A binder to this site on the 50S ribosomal protein L29 of Xanthobacter had to cover nonpolar side chains while accommodating the acids between them. The target's helix interleaved Leu14, Met17, Trp22 and Ile25 with Glu18, Asp21 and Glu24, and led into a polar loop containing Thr29, Gln30, Asp31 and Lys33.

Target sequence: MTVSLRHQAEEAELDLMEYRDWIEILSGTQDEKARRTPEQLANMRIRLGRKEAIAETLGRLADRADARRAAEQGSTAA

Starting nanobody sequence: EVQLVESGGGVVQPGGSLRLSCVASRIPVSSNSMAWYRQTPGNQRDWLATIFLSGKLGYADSVKGRFTVSRDNAKNTVYLQMNSLRPEDTALYYCRDNRNGYWGQGTLVTVSS

Folding the sequences together gives this model.
């Protein structure tokens, strides 16, 4: 079964939201083994930027595919 | 007004179990990443467990295998099942809505013989 662009966009958004939560957790934890240094957090924020770009791109592609599908349905119904 | 109310704390012997509850009002637990934290005197709140928006679960190493987070959307409640409790688990336990930053008032757990 082919994974739709809409499903891929939804999964990317959930992954992005989870990664944001991890940055908050790891920046505030008192567990020395889990706590991230400022440099490590900066690297995580760079990776966050990449995840934001992926989610945005998939969202745009999914929106375009949905609009194309809707237009095709309206055209055939005439 | 949004409220998170923790309950289920108490005094328990080492090796014992407790189940904490966090009842939310005016926010659906199903639409938020929900977490448990704990705090000892003189320290900042420390992360224990999260149920992410996706339904994935995350745990701090110190509690992994002993604590389980879950939710009941019909009761708008998040739970923390705590097993194999140790004296170092003695703390004030807080529920948190990670997206909006709301905290509960806390429920006290004391592990002592």
């Amino acid at each position: 079964m082919t994974v739709s662009l809409r499903h891929q966009a939804e999964e990317a958004e959930l992954d992005l939201m989870e990664y944001r939560d991890w940055i908050e957790i790891l920046s505030g934890t008192q567990d020395e083994k889990a706590r991230r240094t400022p440099e490590q957090l900066a690297n995580m924020r760079i990776r966050l930027g990449r995840k934001e770009a992926i989610a945005e791109t998939l969202g745009r592609l999914a929106d375009r595919a949905d609009a194309r599908r809707a237009a095709e349905q309206g055209s055939t119904a005439a | 007004e949004v409220q998170l109310v923790e309950s289920g704390g108490g005094v328990v012997q080492p090796g014992g179990s407790l189940r904490l509850s966090c009842v939310a009002s005016r926010i659906p637990v199903s639409s938020n990443s929900m977490a448990w934290y704990r705090q000892t005197p003189g320290n900042q709140r420390d992360w224990l467990a999260t149920i992410f928006l996706s339904g994935k679960l995350g745990y701090a190493d110190s509690v992994k295998g002993r604590f389980t987070v879950s939710r009941d959307n019909a009761k708008n409640t998040v739970y923390l099942q705590m097993n194999s409790l140790r004296p170092e688990d003695t703390a004030l336990y807080y529920c948190r809505d990670n997206r909006n930053g709301y905290w509960g008032q806390g429920t006290l757990v004391t592990v002592s013989s």

All structures were computed, and every gain, loss or unchanged result below is likewise an estimate rather than a measurement. Residues are numbered sequentially along each chain, not by an antibody scheme. Every substitution was made in the binder and compared with the baseline, the best design at that point.

The first mutant carried F52K in CDR2, where Phe52 had rested against the target's Glu18, Asp21 and Trp22. Predicted affinity fell far below the baseline. No reliable binding geometry emerged, suggesting that a positive charge near the acids could not make up for the lost ring.

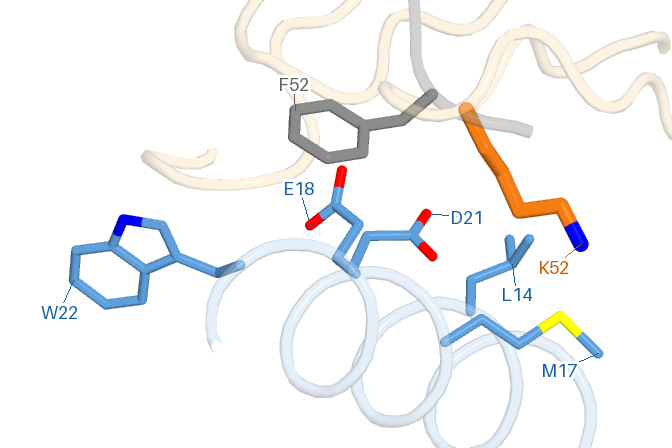
F52K near the target's Glu18, Asp21 and Trp22, with the old side chain in gray, the new one in orange and target residues in blue. Dashes in these pictures mark polar contacts in a single prediction; the discussion ignores those that don't recur across predictions.

F52N replaced the same ring with a small, neutral amide. This mutant was expected to bind much less avidly than the baseline. Its placement was uncertain; asparagine probably offered too little nonpolar surface to the target's Trp22.

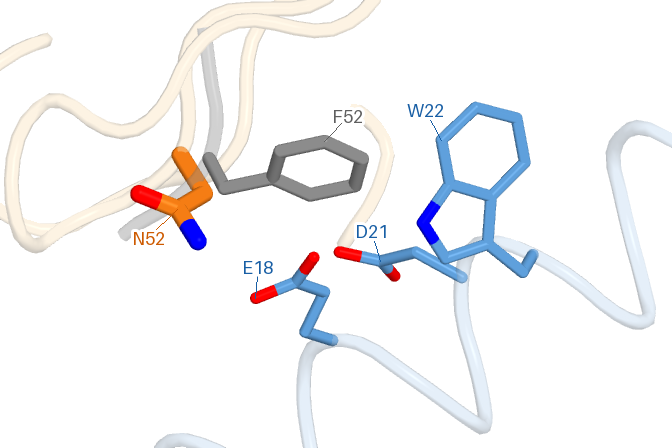
F52N overlaid on the baseline pose, with the target's Glu18, Asp21 and Trp22.

F52V put a short, branched hydrocarbon in place of Phe52. The substitution greatly weakened the modelled association. The binder could not be positioned with confidence, which implied that hydrophobicity without phenylalanine's reach was insufficient.

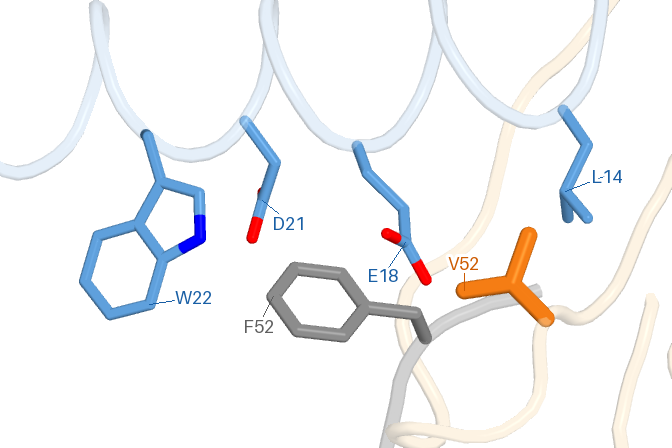
F52V with the target's Leu14, Glu18, Asp21 and Trp22.

F52H exchanged the phenyl ring beside the target's Trp22 for an imidazole. Computed affinity was sharply lowered. The complex was again poorly defined, so a smaller, more polar aromatic ring apparently could not do the same job.

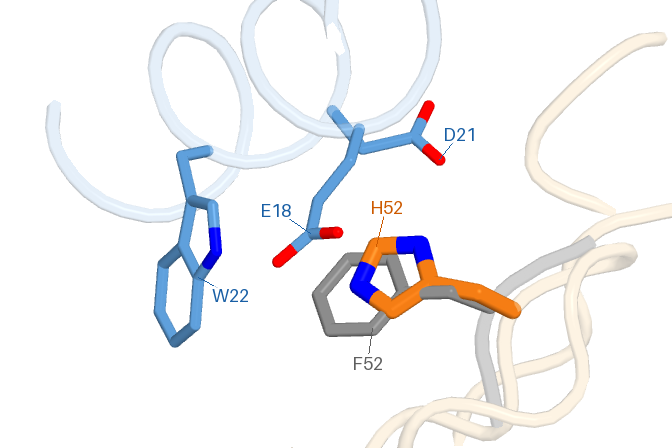
F52H superimposed on the baseline pose, beside the target's Glu18, Asp21 and Trp22.

F52T introduced a short side chain with a hydroxyl at this position. The mutant was predicted to bind less avidly than the baseline. It too lacked a dependable pose, so no contacts explained why the loss was milder than with the similarly shaped valine.

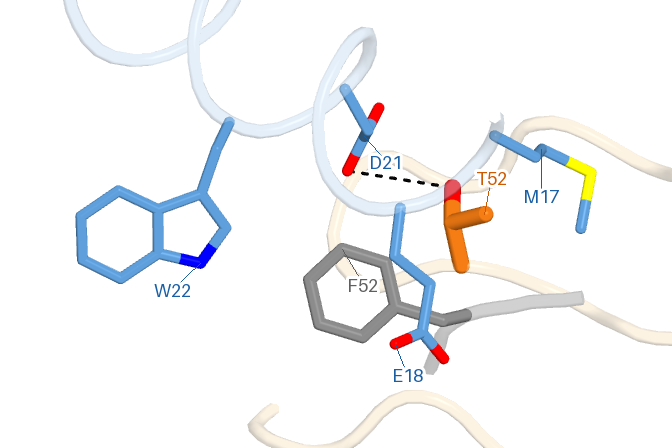
F52T among the target's Met17, Glu18, Asp21 and Trp22.

N98I altered CDR3, where Asn98 had only grazed the target's Asp21. The substitution strengthened the predicted association, and this mutant became the baseline. Ile98 lay against the target's Asp21, Glu24 and Ile25. The binder's Thr50 and Phe52 also reached Ile25, and its Ala60 met the target's Asp31. Isoleucine probably completed a nonpolar cluster around Ile25 while covering the hydrocarbon portions of the acids.

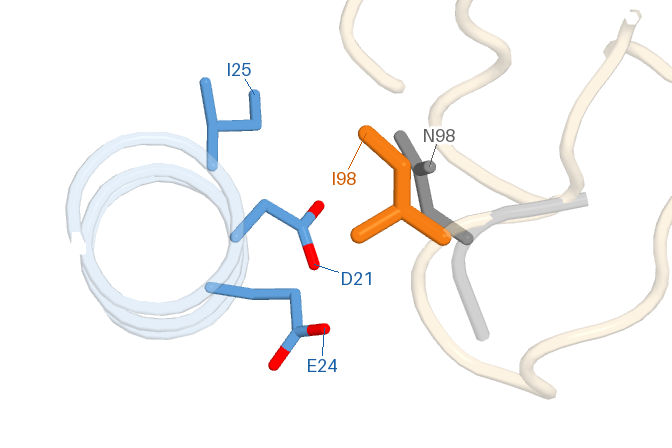
N98I with the target's Asp21, Glu24 and Ile25.

F52R was made on this background, in which Phe52 touched the target's Glu18, Asp21, Trp22 and Ile25. Modelled affinity dropped steeply, and no trustworthy pose was obtained. Arginine's flat guanidinium group can pair with acids and stack on rings, but it seemed no substitute for a nonpolar face.

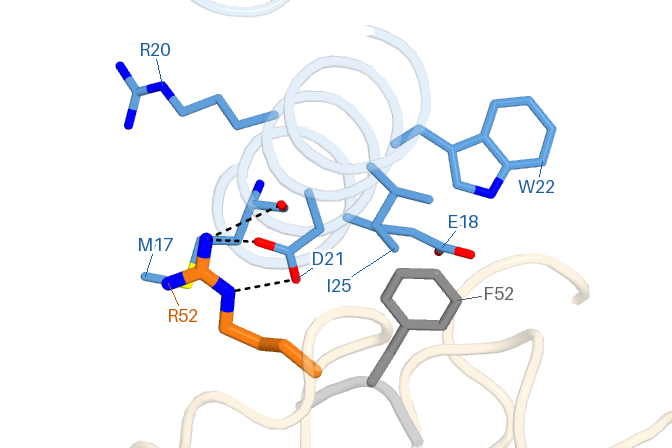
F52R near the target's Glu18, Asp21, Trp22 and Ile25.

T50F enlarged a CDR2 residue that had contacted the target's Ile25. The mutant was expected to bind more avidly than the baseline and was carried forward. Phe50 spanned the target's Trp22 and Ile25, plausibly filling space that threonine had left open. The binder's Ser54 also regained contact with the target's Leu14 and formed a backbone hydrogen bond to Glu18.

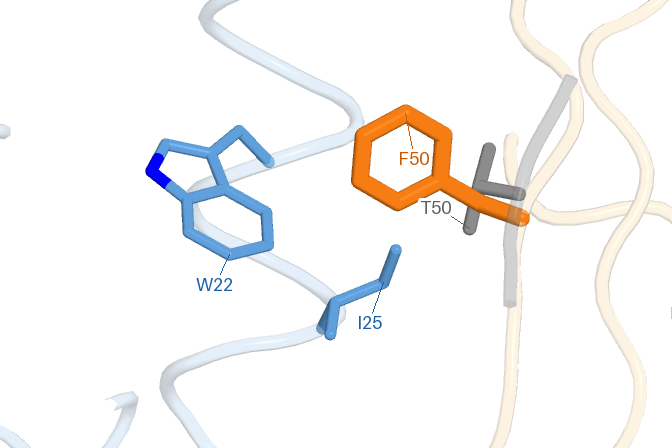
T50F beside the target's Trp22 and Ile25.

S54A removed a hydroxyl from CDR2. Ser54 had touched the target's Leu14 and hydrogen-bonded to Glu18 through both side chain and backbone. The substitution severely weakened the computed association. Ala54 kept the Leu14 contact but lost the bonds to Glu18, and the binder's Arg99 left the target's Met17. The hydroxyl likely both satisfied the carboxylate and held the loop's backbone within bonding distance.

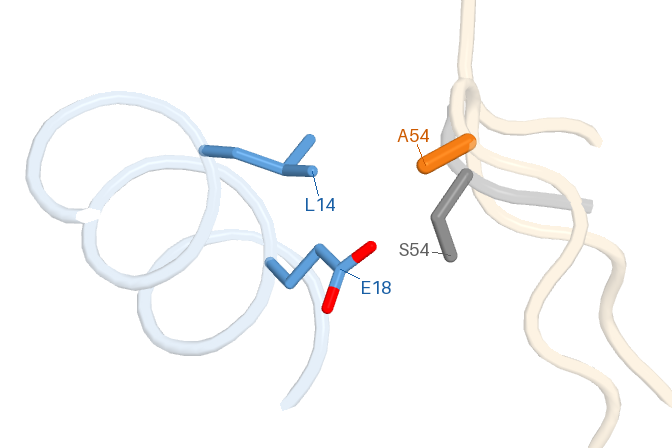
S54A with the target's Leu14 and Glu18.

S33R lengthened a CDR1 residue that had sat against the target's Asp21 and hydrogen-bonded to it. Relative to the baseline, predicted affinity was greatly reduced. No credible pose was found. Despite its complementary charge, arginine was probably too large for the space beside the aspartate.

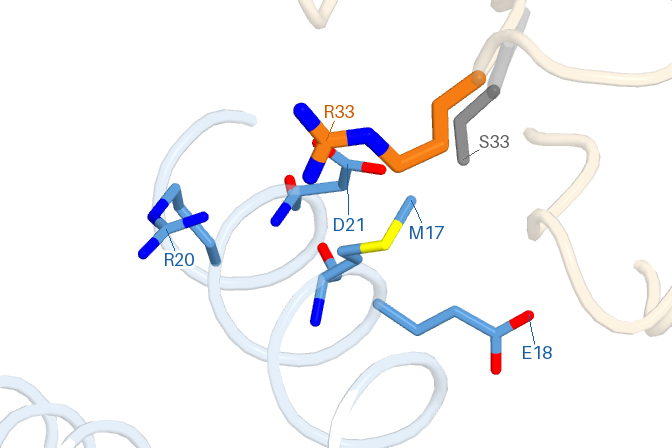
S33R laid onto the baseline pose, near the target's Met17, Glu18, Arg20 and Asp21.

L53Y replaced a CDR2 leucine that had covered the target's Leu14 and Met17. This binder was expected to hold the target less avidly than the baseline. Tyr53 retained only the Leu14 contact, perhaps because its long, rigid side chain could not settle against both residues.

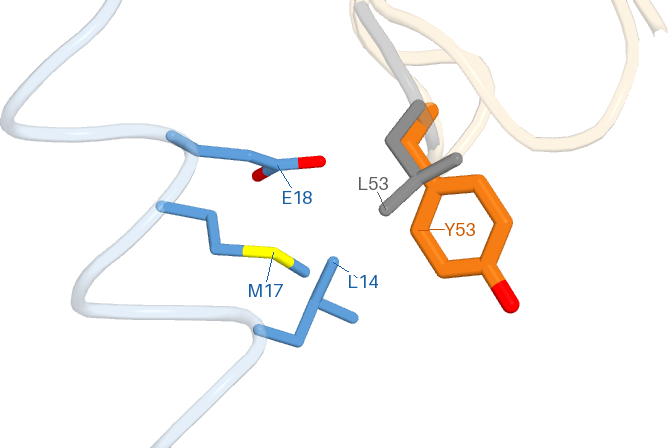
L53Y with the target's Leu14, Met17 and Glu18.

F50I swapped the ring spanning the target's Trp22 and Ile25 for a branched aliphatic group. The substitution weakened the modelled association. Ile50 touched Ile25 but not Trp22, and the binder's Tyr37 gained contact with Ile25 while Phe52 lost it. Like threonine before it, isoleucine appeared too short to reach the tryptophan.

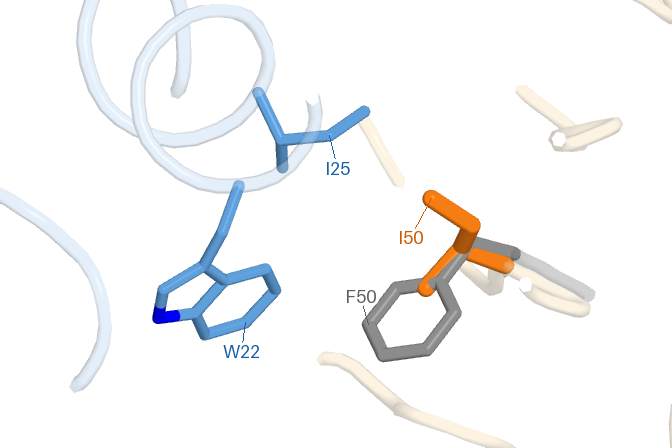
F50I next to the target's Trp22 and Ile25.

F52A cut the side chain lying across the target's Glu18, Asp21, Trp22 and Ile25 back to a methyl group. Computed affinity fell far below the baseline, and the binder's orientation was unresolved. The neighboring Phe50 apparently could not compensate for the missing ring.

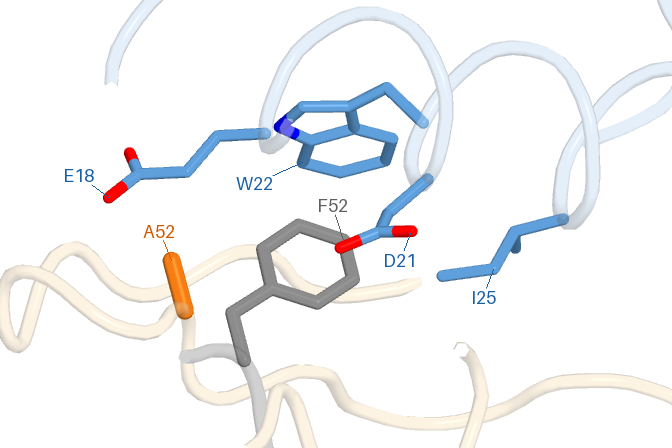
F52A with the target's Glu18, Asp21, Trp22 and Ile25.

K56R exchanged one basic CDR2 residue for another. Lys56 had formed a salt bridge with the target's Glu18 in the starting design but had no persistent target contact in the baseline. The mutant was predicted to bind about as avidly as the baseline and was not adopted. Arg56 merely brushed Glu18, consistent with a peripheral position.

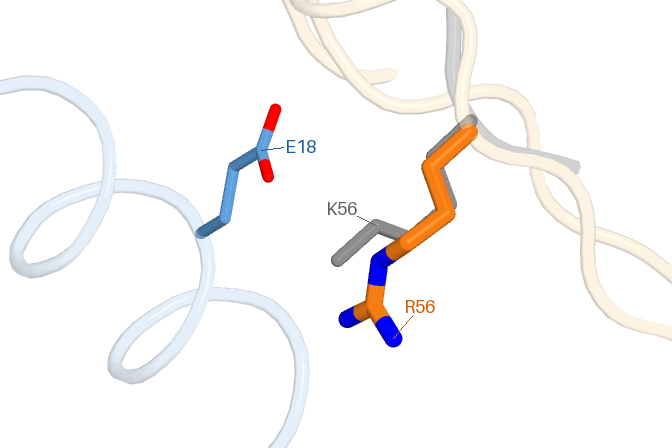
K56R and the target's Glu18.

S33Y placed a phenol where serine had hydrogen-bonded to the target's Asp21. The substitution greatly weakened the predicted association and left the pose uncertain. Tyrosine kept a hydroxyl, but on a bulky ring that probably crowded the helix.

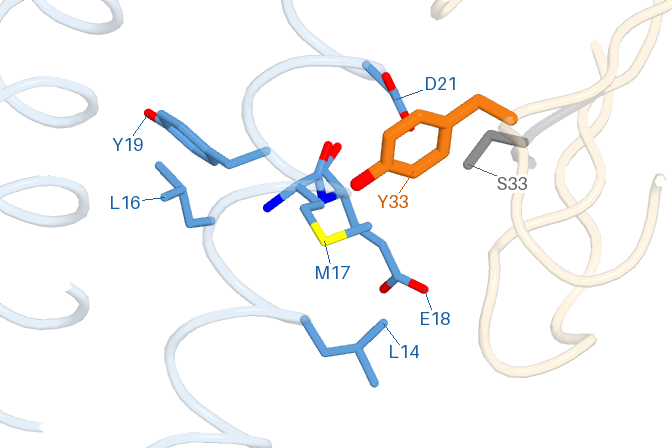
S33Y overlaid on the baseline pose, near the target's Met17, Glu18 and Asp21.

S33N offered a compact amide in place of the same serine. Modelled affinity was neither appreciably raised nor lowered, and the baseline was kept. Asn33 preserved both the contact and the hydrogen bond with the target's Asp21, although the binder's Ser54 slipped off the target's Leu14. Either small donor seemed able to serve here.

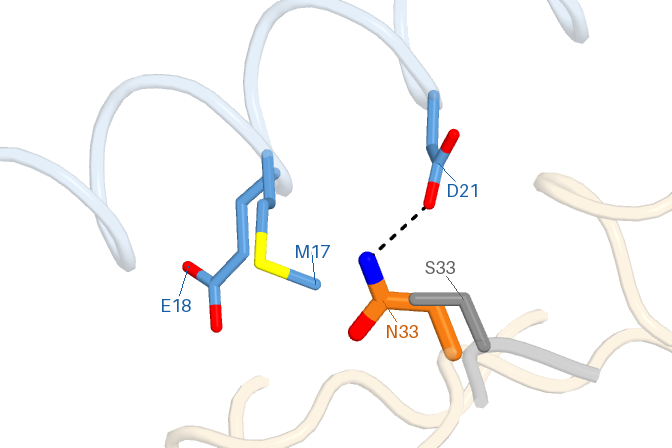
S33N with the target's Met17, Glu18 and Asp21.

L53P introduced proline where leucine had met the target's Leu14 and Met17. The mutant was expected to bind more avidly and became the baseline. Pro53 kept those contacts and added the target's Glu18, while the binder's Arg96 and Arg99 lost nonpolar contact with the target's Glu24 and Met17, respectively. The compact ring may have fitted closer to the helix and stiffened CDR2 in a suitable shape.

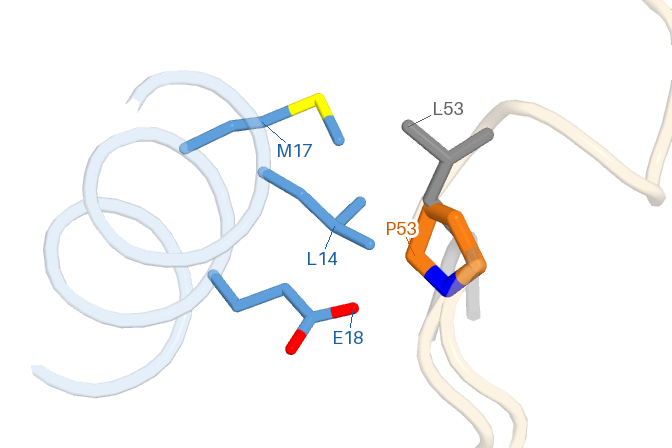
L53P beside the target's Leu14, Met17 and Glu18.

I98N restored the original CDR3 asparagine in place of the isoleucine lying on the target's Asp21, Glu24 and Ile25. This greatly weakened the computed association. Asn98 touched only Ile25. The binder's Trp47 lost the target's Ala34, and Pro53 lost the target's Met17, which the binder's Arg99 now contacted. These distant changes suggested that Ile98 helped seat the whole interface.

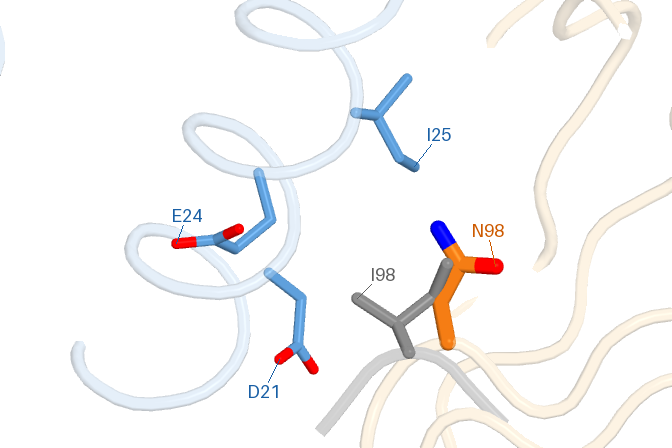
I98N with the target's Asp21, Glu24 and Ile25.

S33P put proline in place of the serine bonded to the target's Asp21. Predicted affinity was lowered relative to the baseline. Pro33 still touched Asp21 but could not donate a hydrogen bond. The binder's Lys56 and Arg99 formed salt bridges with the target's Asp15 and Asp21, respectively, and Arg99 reached Met17. However, the binder's Trp47, Pro53 and Ala60 parted from the target's Ala34, Met17 and Asp31. The new ion pairs apparently did not repay the lost hydrogen bond and packing.

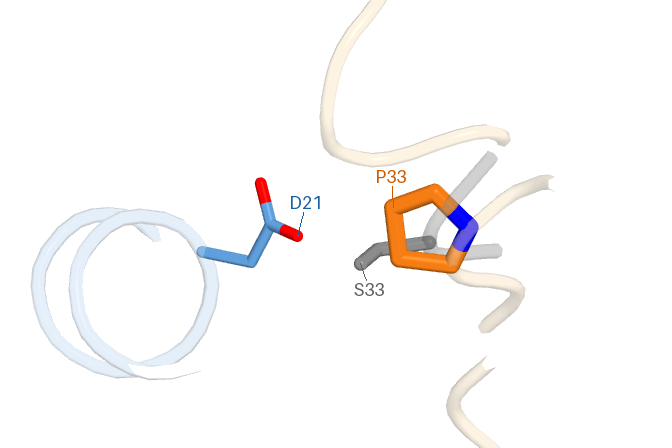
S33P and the target's Asp21.

The best design overall combined N98I, T50F and L53P. It was predicted to bind far more strongly than the starting nanobody, and its interface was modelled with confidence.

Final sequence: EVQLVESGGGVVQPGGSLRLSCVASRIPVSSNSMAWYRQTPGNQRDWLAFIFPSGKLGYADSVKGRFTVSRDNAKNTVYLQMNSLRPEDTALYYCRDIRNGYWGQGTLVTVSS

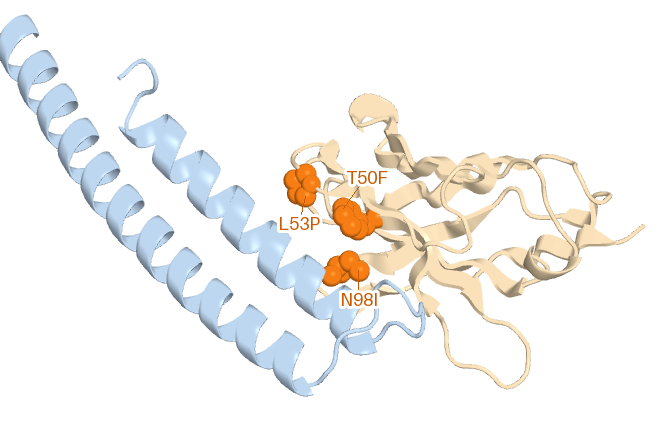
The final complex, with the target in pale blue, the binder in pale orange and side chains that differ from the start as orange spheres.

Taken together, the predictions favored a nonpolar core around the target's Trp22 and Ile25, built from the binder's Trp47, Phe50, Phe52 and Ile98. Position 52 tolerated none of the smaller, polar or basic replacements tried, position 50 preferred a ring long enough to reach Trp22, and position 98 preferred a branched hydrocarbon to an amide. At position 53, compact proline suited the target's Leu14 and Met17 better than leucine or tyrosine.

The target's Glu18 and Asp21 were best served by small, neutral hydrogen-bond donors: serine at binder position 54, and serine or asparagine at position 33. The binder's Arg96 paired with the target's Glu24, while framework residues Asp46, Ala60 and Asp61 engaged the target's loop from Thr29 to Lys33, although none of these binder positions was varied. The predictions argued against shrinking the core rings, putting bulk at position 33, removing either small donor, or trading a close fit for positive charge simply because the helix was acidic.